# Nanobody mutations against a LysR family regulator

The target is a LysR family transcriptional regulator from Bacillota, possibly a single domain of it.

Target sequence: MKELPSIEELKNFIIYERVQNFTLAANQANITQSAFSFQMKKLEETLGVKLILRSNRGSCLTPEGKIFYKKYVEYCQN

Starting nanobody, numbered sequentially rather than by an antibody scheme: QVQLQESGGGLVQAGGSLRLSCAVSGITISNYALYWYRQAPGKQRELVAIIFKNGIMAYADSAKGRFTISRDNTKNTVYLQMDNLKPEDTAVYYCNAKSLTGNYWGQGTQVTVSS

The two are predicted to dock like this:
Amino acid sequence: MKELPSIEELKNFIIYERVQNFTLAANQANITQSAFSFQMKKLEETLGVKLILRSNRGSCLTPEGKIFYKKYVEYCQN
Amino acid sequence: QVQLQESGGGLVQAGGSLRLSCAVSGITISNYALYWYRQAPGKQRELVAIIFKNGIMAYADSAKGRFTISRDNTKNTVYLQMDNLKPEDTAVYYCNAKSLTGNYWGQGTQVTVSS
Repeated sequence: MKELPSIEELKNFIIYERVQNFTLAANQANITQSAFSFQMKKLEETLGVKLILRSNRGSCLTPEGKIFYKKYVEYCQN
Repeated sequence: QVQLQESGGGLVQAGGSLRLSCAVSGITISNYALYWYRQAPGKQRELVAIIFKNGIMAYADSAKGRFTISRDNTKNTVYLQMDNLKPEDTAVYYCNAKSLTGNYWGQGTQVTVSS
């Protein structure tokens, strides 16, 4: 099982974690909110779990999202 | 019917090793993210390790460098190799299989590390 998330999906997930807001994250990524959401869904399908919970009150990382972010921040930053 | 059955727990001296197994029936584990959690008396259940559906592995800080999660898709079984065990690793260890639509738990296996 060797399917990897795309580099673009990982970059956009990191942007989401930094701002904790889909609209702001999409703006920083220079794509539409729908395209951003689609990329997050693709990442979640690859991993098999939800990384981001969304509601009409906002969004937040799941525990899986937090541990996944930490793993990739460590790789990206050294 | 989905069943997750942990085994391999027991009493071990500090510094020792144990290998936990979780035999899974009723689902195909390659379609799931697979977890080990633990719960010590009086504490909240905590995530120890995960292997995502695509095979990427991640660990809690308390487990990094000492514990290794793995799976064998042909045996439909998940493992946790625990090395250099410490008394604070004493807990009931639970296997968990989760997908976007399903979430299944085992009954747990006791691990006790004496000093």

All structures here are modelled, and every verdict on binding is a prediction drawn from those models, not a measurement.

## CDR1 and CDR2

Problem 1. The starting design is the current lead. What does T28D do in CDR1?

Solution. Predicted binding stays about the same. Neither threonine nor aspartate makes steady contact with the target, so the new charge has no apparent partner. The mutation is not kept.

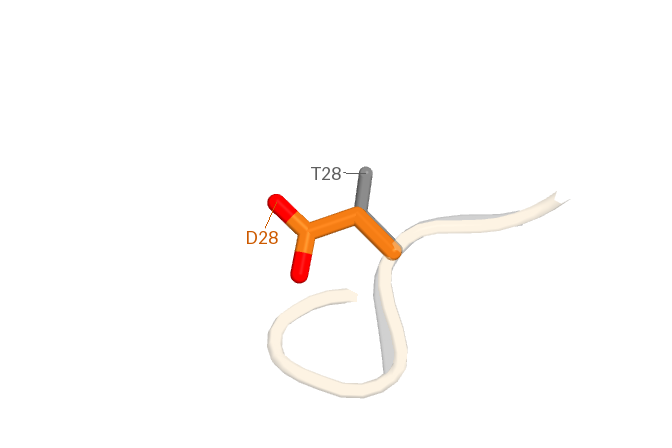
T28D, with no target residue near enough to draw; close-ups show old side chains in gray, new ones in orange and target residues in blue. In every panel, a dashed line is a polar contact in that particular model; the text goes by what most predictions agree on, which may be fewer bonds.

Problem 2. What follows from N54F in CDR2?

Solution. The variant is predicted to bind far worse. Binder Asn54 hydrogen-bonds to the backbone of target Glu3 and rests against target Thr46. With phenylalanine, no reliable complex emerges. The site probably suits a small polar side chain, since a phenyl ring is bulkier and cannot supply that bond.

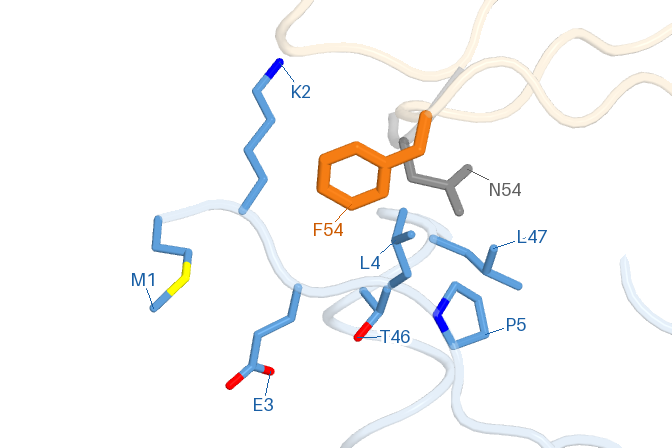
N54F beside target Lys2, Glu3, Pro5 and Thr46.

Problem 3. How does F52L, also in CDR2, fare?

Solution. It is predicted to bind far worse. Binder Phe52 lies against a hydrophobic patch formed by target Leu47, Val49 and Phe68, while the leucine variant finds no dependable binding position. Hydrophobicity alone seems insufficient, and the ring's size and flat shape may matter.

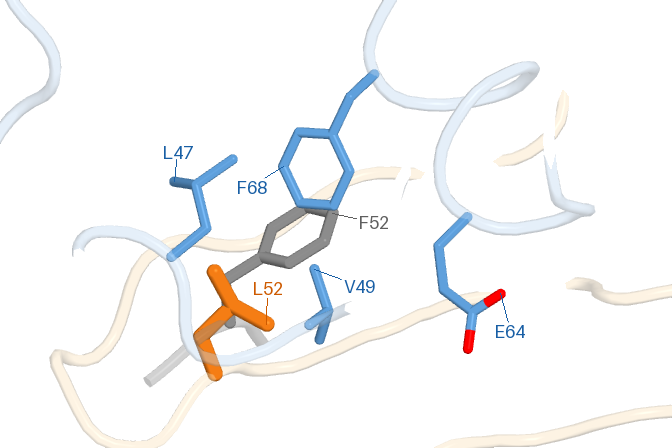
F52L with target Leu47, Val49, Glu64 and Phe68.

Problem 4. What is the effect of M57I in CDR2?

Solution. Predicted binding is essentially unchanged. Binder residue 57 hydrogen-bonds to target Lys71 through its backbone, which isoleucine does just as methionine does. Binder Ile50 gains contact with target Ile67, to no evident benefit, and Met57 stays.

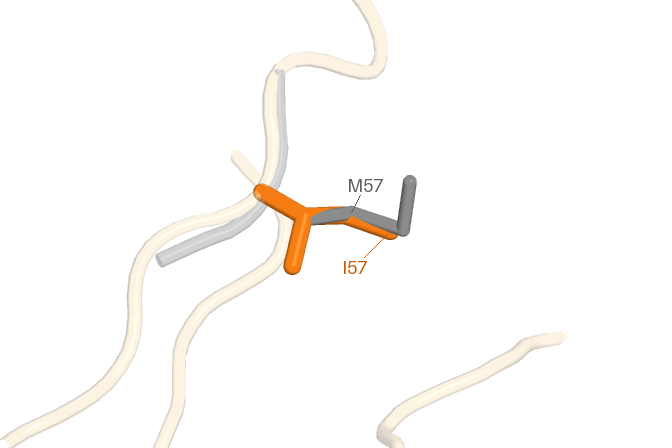
M57I, with no target residue close enough to show.

Problem 5. What happens with F52I?

Solution. This variant is predicted to bind worse. Isoleucine still touches target Leu47 and Phe68 but no longer reaches Val49. Neighbouring binder Lys53 loses its hydrogen bonds to the backbone of target Glu45 and Leu47, along with its packing against Gly48. New contacts with target Lys2, Pro63 and Phe68 do not compensate. The ring may both cover the patch and hold the loop in place.

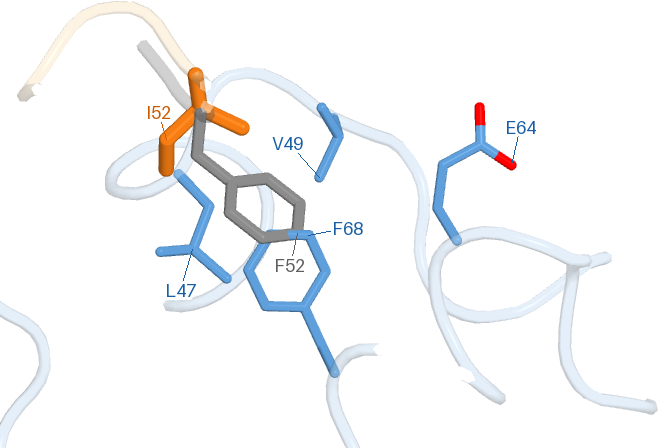
F52I among target Leu47, Val49, Glu64 and Phe68.

Problem 6. What does I50A do at the start of CDR2?

Solution. The design is predicted to bind far worse. Binder Ile50 only grazes target Glu64 and Ile67, yet alanine leaves no trustworthy model of the complex. Such light contacts do not explain the loss; the isoleucine may support the binder's own surface.

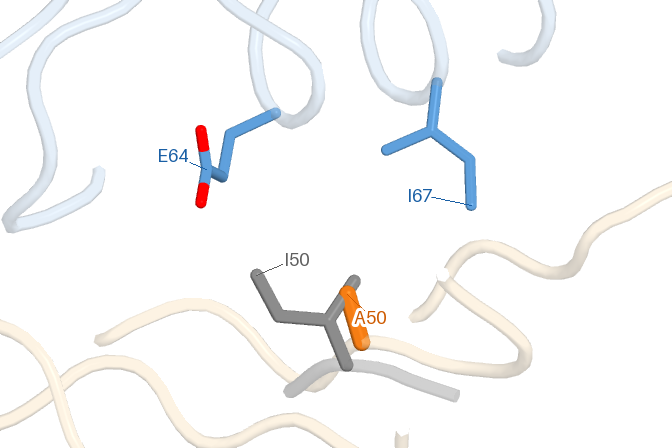
I50A near target Glu64 and Ile67.

Problem 7. How does S30T + A58L + Y59Q compare with the current lead?

Solution. It is predicted to bind better and becomes the current lead, with all three mutations carried forward. Binder Ala58 touches target Ile67 and Lys71, and the longer leucine also reaches Phe68, plausibly covering more hydrophobic surface. Gln59 brushes Lys71 as well as Ile67, while residue 30 still has no steady contact.

Binder Asp61 gains a salt bridge to target Lys71, whereas Ile56 and Met57 let go of that lysine and Lys53 loses its bond to target Glu45. This step alone cannot apportion the credit.

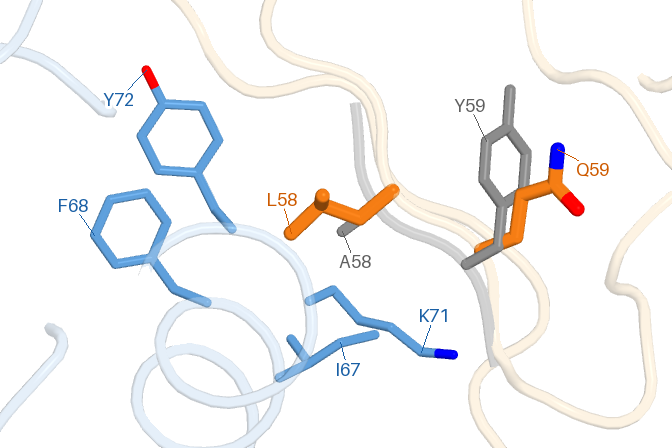
A58L and Y59Q with target Ile67, Phe68, Lys71 and Tyr72.

## CDR3 and the neighbouring loops

Problem 8. What comes of F52W + K98R + L100W?

Solution. The combination is predicted to bind far worse. In the current lead, binder Phe52 covers the hydrophobic patch, Lys98 forms a salt bridge with target Glu64, and Leu100 lies along target Glu45, Gly48, Val49 and Lys50. Enlarging all three gives no credible complex. Crowding is plausible, but no single mutation can be blamed.

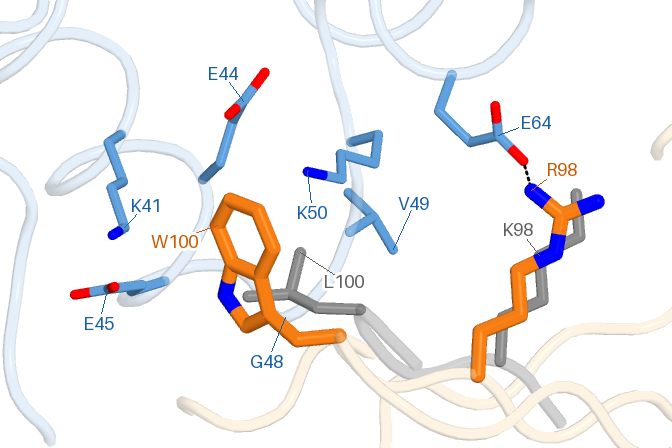
L100W and K98R with target Glu45, Gly48, Val49, Lys50 and Glu64.

Problem 9. How does I50M + G55H + S99N perform?

Solution. It is predicted to bind worse. Binder Met50 presses more closely on target Glu64, His55 reaches target Lys2, and Asn99 skims target Gly48 as serine does. Binder Lys53 regains its bond to Glu45. However, binder Ile56 leaves target Tyr72 and the Asp61 salt bridge to Lys71 disappears, losses that may outweigh the gains.

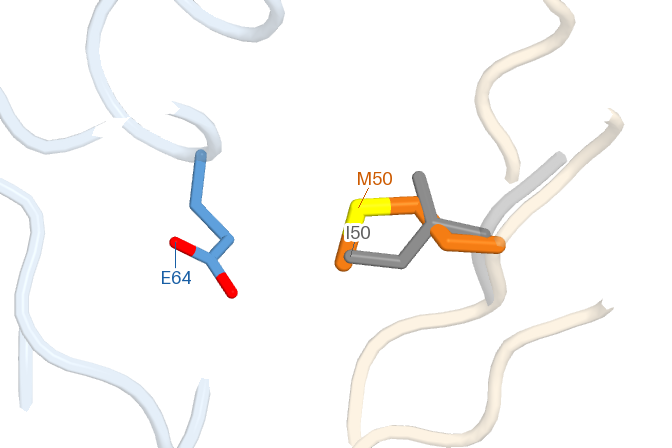
I50M next to target Glu64.

Problem 10. What is the result of A33D + L58M + L100I?

Solution. The variant is predicted to bind far worse, with no well-defined placement on the target. Binder Ala33 in CDR1 sits lightly against target Leu47 and Val49, an unpromising setting for a charge. The other mutations reshape two leucines that pack against the target, so any of the three could be responsible.

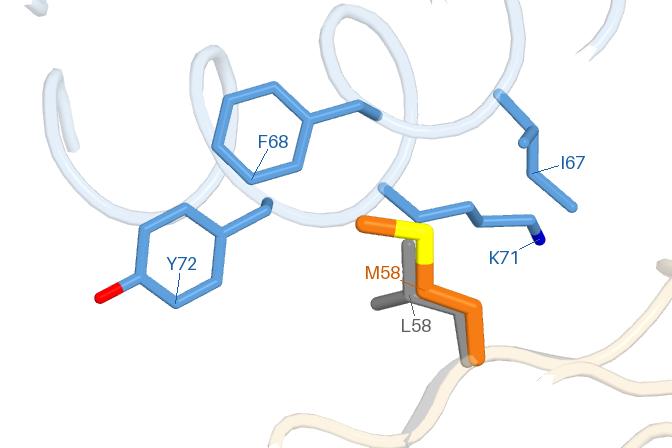
L58M, with the variant laid onto the earlier design's pose, beside target Ile67, Phe68, Lys71 and Tyr72.

Problem 11. What does M57I + Q59Y + K98R do?

Solution. This design is predicted to bind far worse. Binder Arg98 keeps the salt bridge to target Glu64, and Ile57 just reaches target Lys71. Tyr59 lacks glutamine's light contacts with Ile67 and Lys71, while binder Ile56 loses target Tyr72 and Asp61 loses Lys71. M57I is neutral in the starting design, which casts suspicion on the other two without settling the matter.

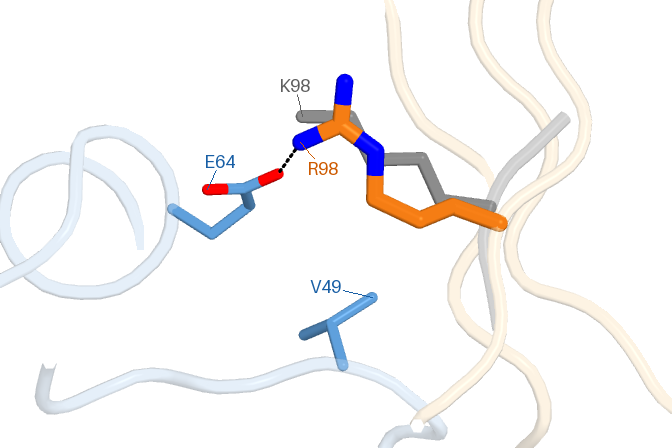
K98R with target Val49 and Glu64.

## The CDR1 and CDR2 strands

Problem 12. What is the effect of L34V in CDR1?

Solution. It is predicted to bind far worse. Neither side chain steadily touches the target, yet binder Asp61 loses target Lys71 and Leu100 loses target Gly48, although Lys53 recovers its bond to Glu45. This position typically faces a nanobody's core, so a smaller residue may shift the binding loops indirectly.

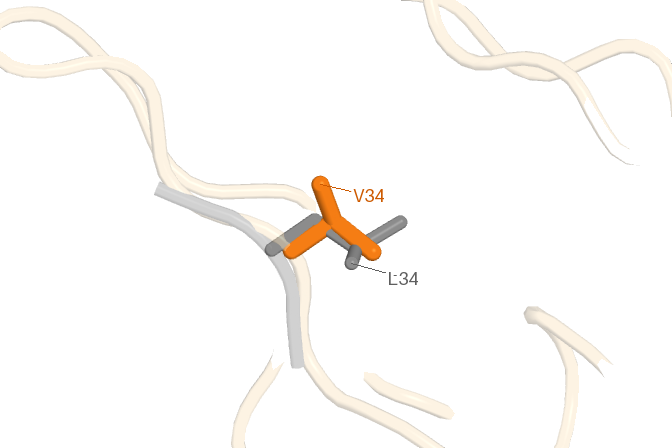
L34V, with no target residue within drawing range.

Problem 13. How does Q59Y fare alone?

Solution. Restoring tyrosine gives a design predicted to bind worse. Binder Gln59's glancing contacts with target Ile67 and Lys71 vanish, with no other contact changes. Glutamine therefore contributes to the current lead, perhaps because a flexible polar chain fits better beside the lysine. The drop is smaller than in step 11, suggesting that M57I, K98R or both add harm there.

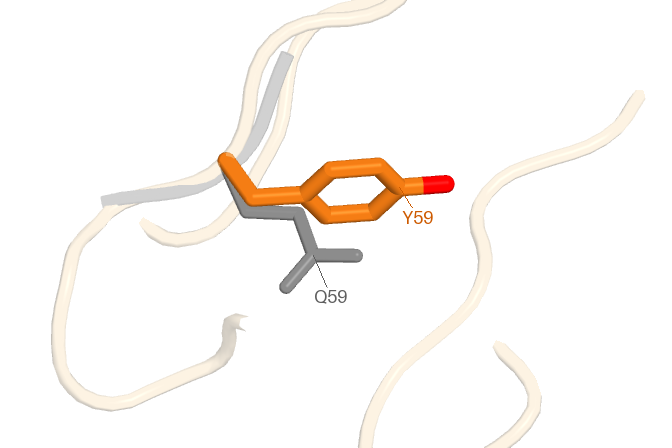
Q59Y, with no target residue near enough to appear.

## Around the hydrophobic patch

Problem 14. What follows from F52A + N54Y + S99F?

Solution. The result is predicted to bind far worse. Binder Ala52 retains only target Leu47 from the patch. Tyr54 touches target Thr46 but lacks the bond to Glu3, and Phe99 has no steady contact. Binder Leu100 also loses target Gly48 and Val49, and Asp61 loses Lys71, despite new packing elsewhere. This agrees with the single mutations at 52 and 54, though the causes are mixed.

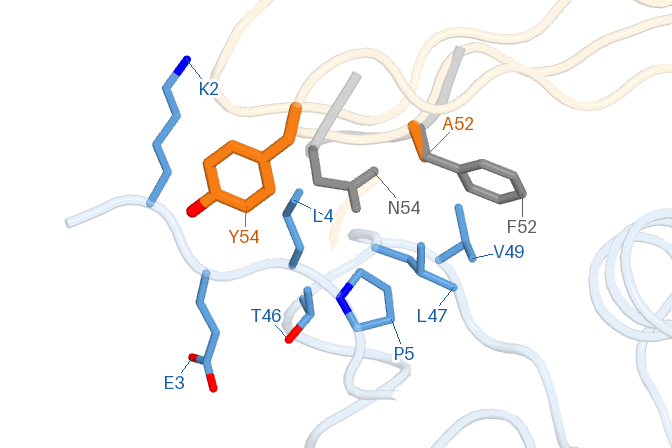
N54Y and F52A with target Glu3, Thr46, Leu47 and Val49.

Problem 15. How does G55S + I56V + L100I compare?

Solution. It is predicted to bind far worse, and its position on the target is unresolved. Binder Gly55 has no steady contact but may help CDR2 turn. Valine shortens the side chain that reaches target Tyr72, and isoleucine moves the branch point of the one lying along target Gly48 and Val49. These effects cannot be separated.

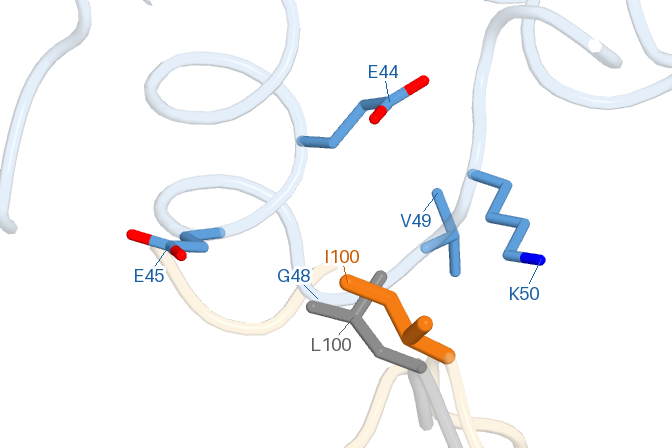
L100I with target Glu44, Glu45, Gly48, Val49 and Lys50.

Problem 16. What does Y35L do in CDR1?

Solution. The variant is predicted to bind far better and becomes the current lead. Binder Tyr35 packs against target Glu64 and hydrogen-bonds to it. Leucine keeps the packing, and the binder's framework Tyr37 takes over the hydrogen bond. Binder Leu47 gains contact with target Pro63, and binder Ile50 settles against Glu64.

The smaller side chain probably lets this target helix sit closer to the framework. Giving up a hydrogen bond can pay when a neighbour replaces it.

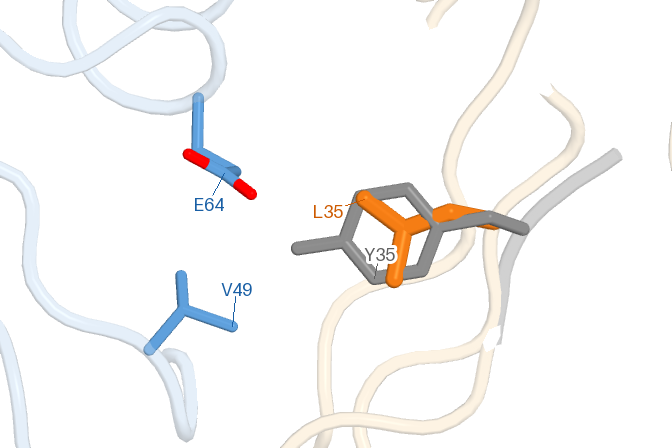
Y35L beside target Val49 and Glu64.

Problem 17. What happens with L35F + F52W + I56F?

Solution. This trio is predicted to bind far worse. Binder Phe35 adds contact with target Val49, Trp52 adds Glu64, and Phe56 trades target Tyr72 for Leu4. Yet the contacts that binder Tyr37, Leu47 and Ile50 gain in step 16 all disappear. That fits the idea that a ring at 35 holds the helix away, though the other rings may contribute.

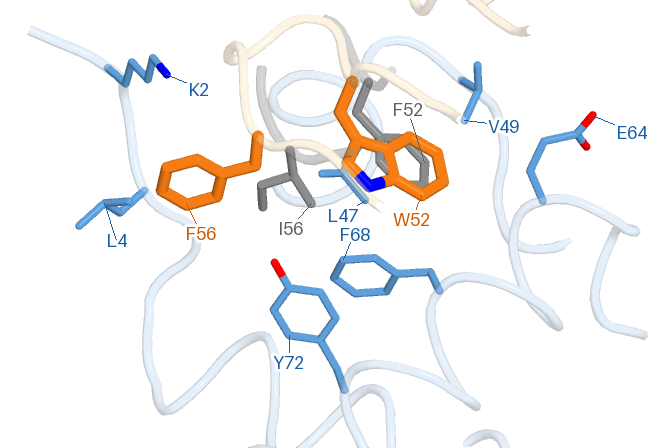
F52W and I56F with target Leu4, Leu47, Val49, Glu64, Phe68 and Tyr72.

Problem 18. What is the outcome of F52A + G55D + S99N?

Solution. The design is predicted to bind far worse. Binder Ala52 touches target Leu47 and Phe68 but misses Val49. Asp55 and Asn99 only graze target Lys2 and Gly48, respectively, like the residues they replace. Binder Ile50 shifts from target Ile67 to Phe68 and Lys98 picks up Val49, while Ile56 and Leu58 both lose target Tyr72. The missing ring is a likely cause, but it is not isolated.

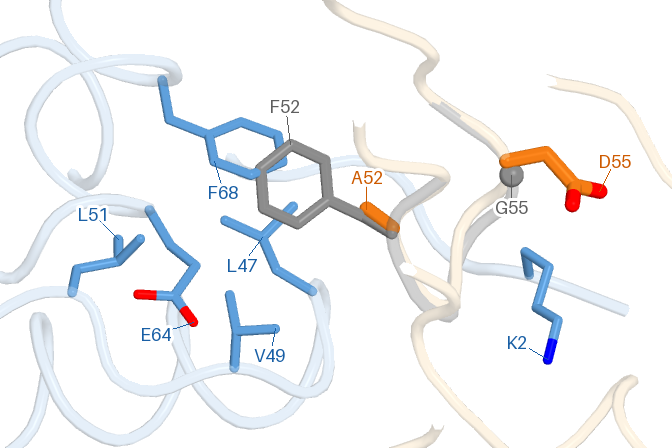
F52A and G55D with target Lys2, Leu47, Val49 and Phe68.

Problem 19. How does K53V + L58E + L100F fare?

Solution. It is predicted to bind far worse. Binder Val53 keeps the backbone bond to target Leu47 and adds packing there. Glu58 forms a salt bridge with target Lys71 but gives up Phe68 and Tyr72, while Phe100 preserves leucine's packing without its backbone bond to target Gly48.

Elsewhere, binder Lys64 pairs with target Glu74, but binder Tyr37, Ile56 and Asp61 lose target Glu64, Tyr72 and Lys71, respectively. The new salt bridges apparently cannot repay these losses.

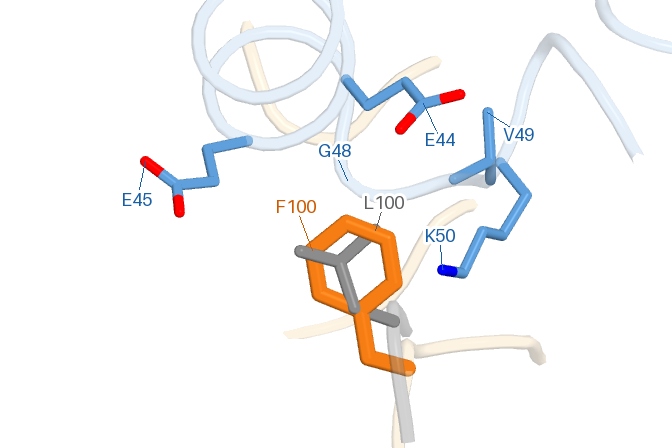
L100F along target Glu44, Glu45, Gly48, Val49 and Lys50.

## The whole interface

The best design is the lead from step 16. It carries S30T + Y35L + A58L + Y59Q and is predicted to bind far better than the start, with a confidently modelled interface.

Final sequence: QVQLQESGGGLVQAGGSLRLSCAVSGITITNYALLWYRQAPGKQRELVAIIFKNGIMLQADSAKGRFTISRDNTKNTVYLQMDNLKPEDTAVYYCNAKSLTGNYWGQGTQVTVSS

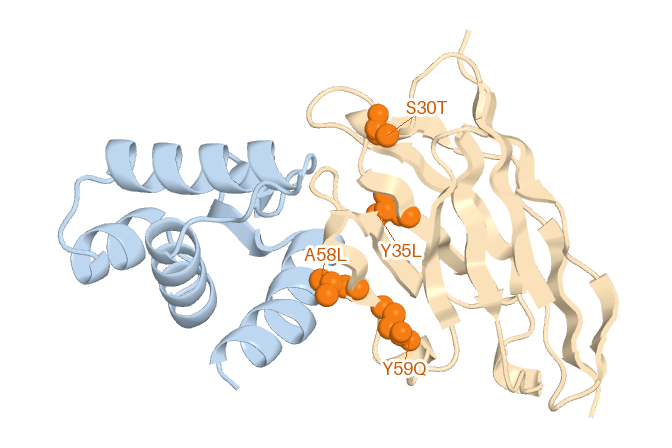
The final complex, with the target in pale blue, the binder in pale orange and side chains that differ from the start as orange spheres.

The predictions favor a binder that covers the target's hydrophobic surface with closely fitted side chains. Binder position 52 prefers phenylalanine against target Leu47, Val49 and Phe68. Leu58 spans target Ile67, Phe68, Lys71 and Tyr72, with Ile56 also on Tyr72, and Leu100 lies along target Glu44, Glu45 and Gly48 to Lys50. These three aliphatic residues appear well suited, although they are only ever changed in combinations.

Around target Glu64, the models favor leucine at binder position 35, flanked by Ile50 and Leu47, with Tyr37 providing a hydrogen bond and Lys98 a salt bridge. At the edges, binder Asn54 bonds to the backbone of target Glu3, and the backbones of Lys53 and Leu100 bond to target Leu47 and Gly48. Binder Asp61 pairs with target Lys70 and Lys71, and glutamine is preferred to tyrosine at 59.

The predictions argue against aromatic rings at binder positions 35 and 54, against replacing Phe52, and against shrinking Leu34 or Ile50, which seem to support the binding surface. New contacts are worth little in these models when they displace established ones.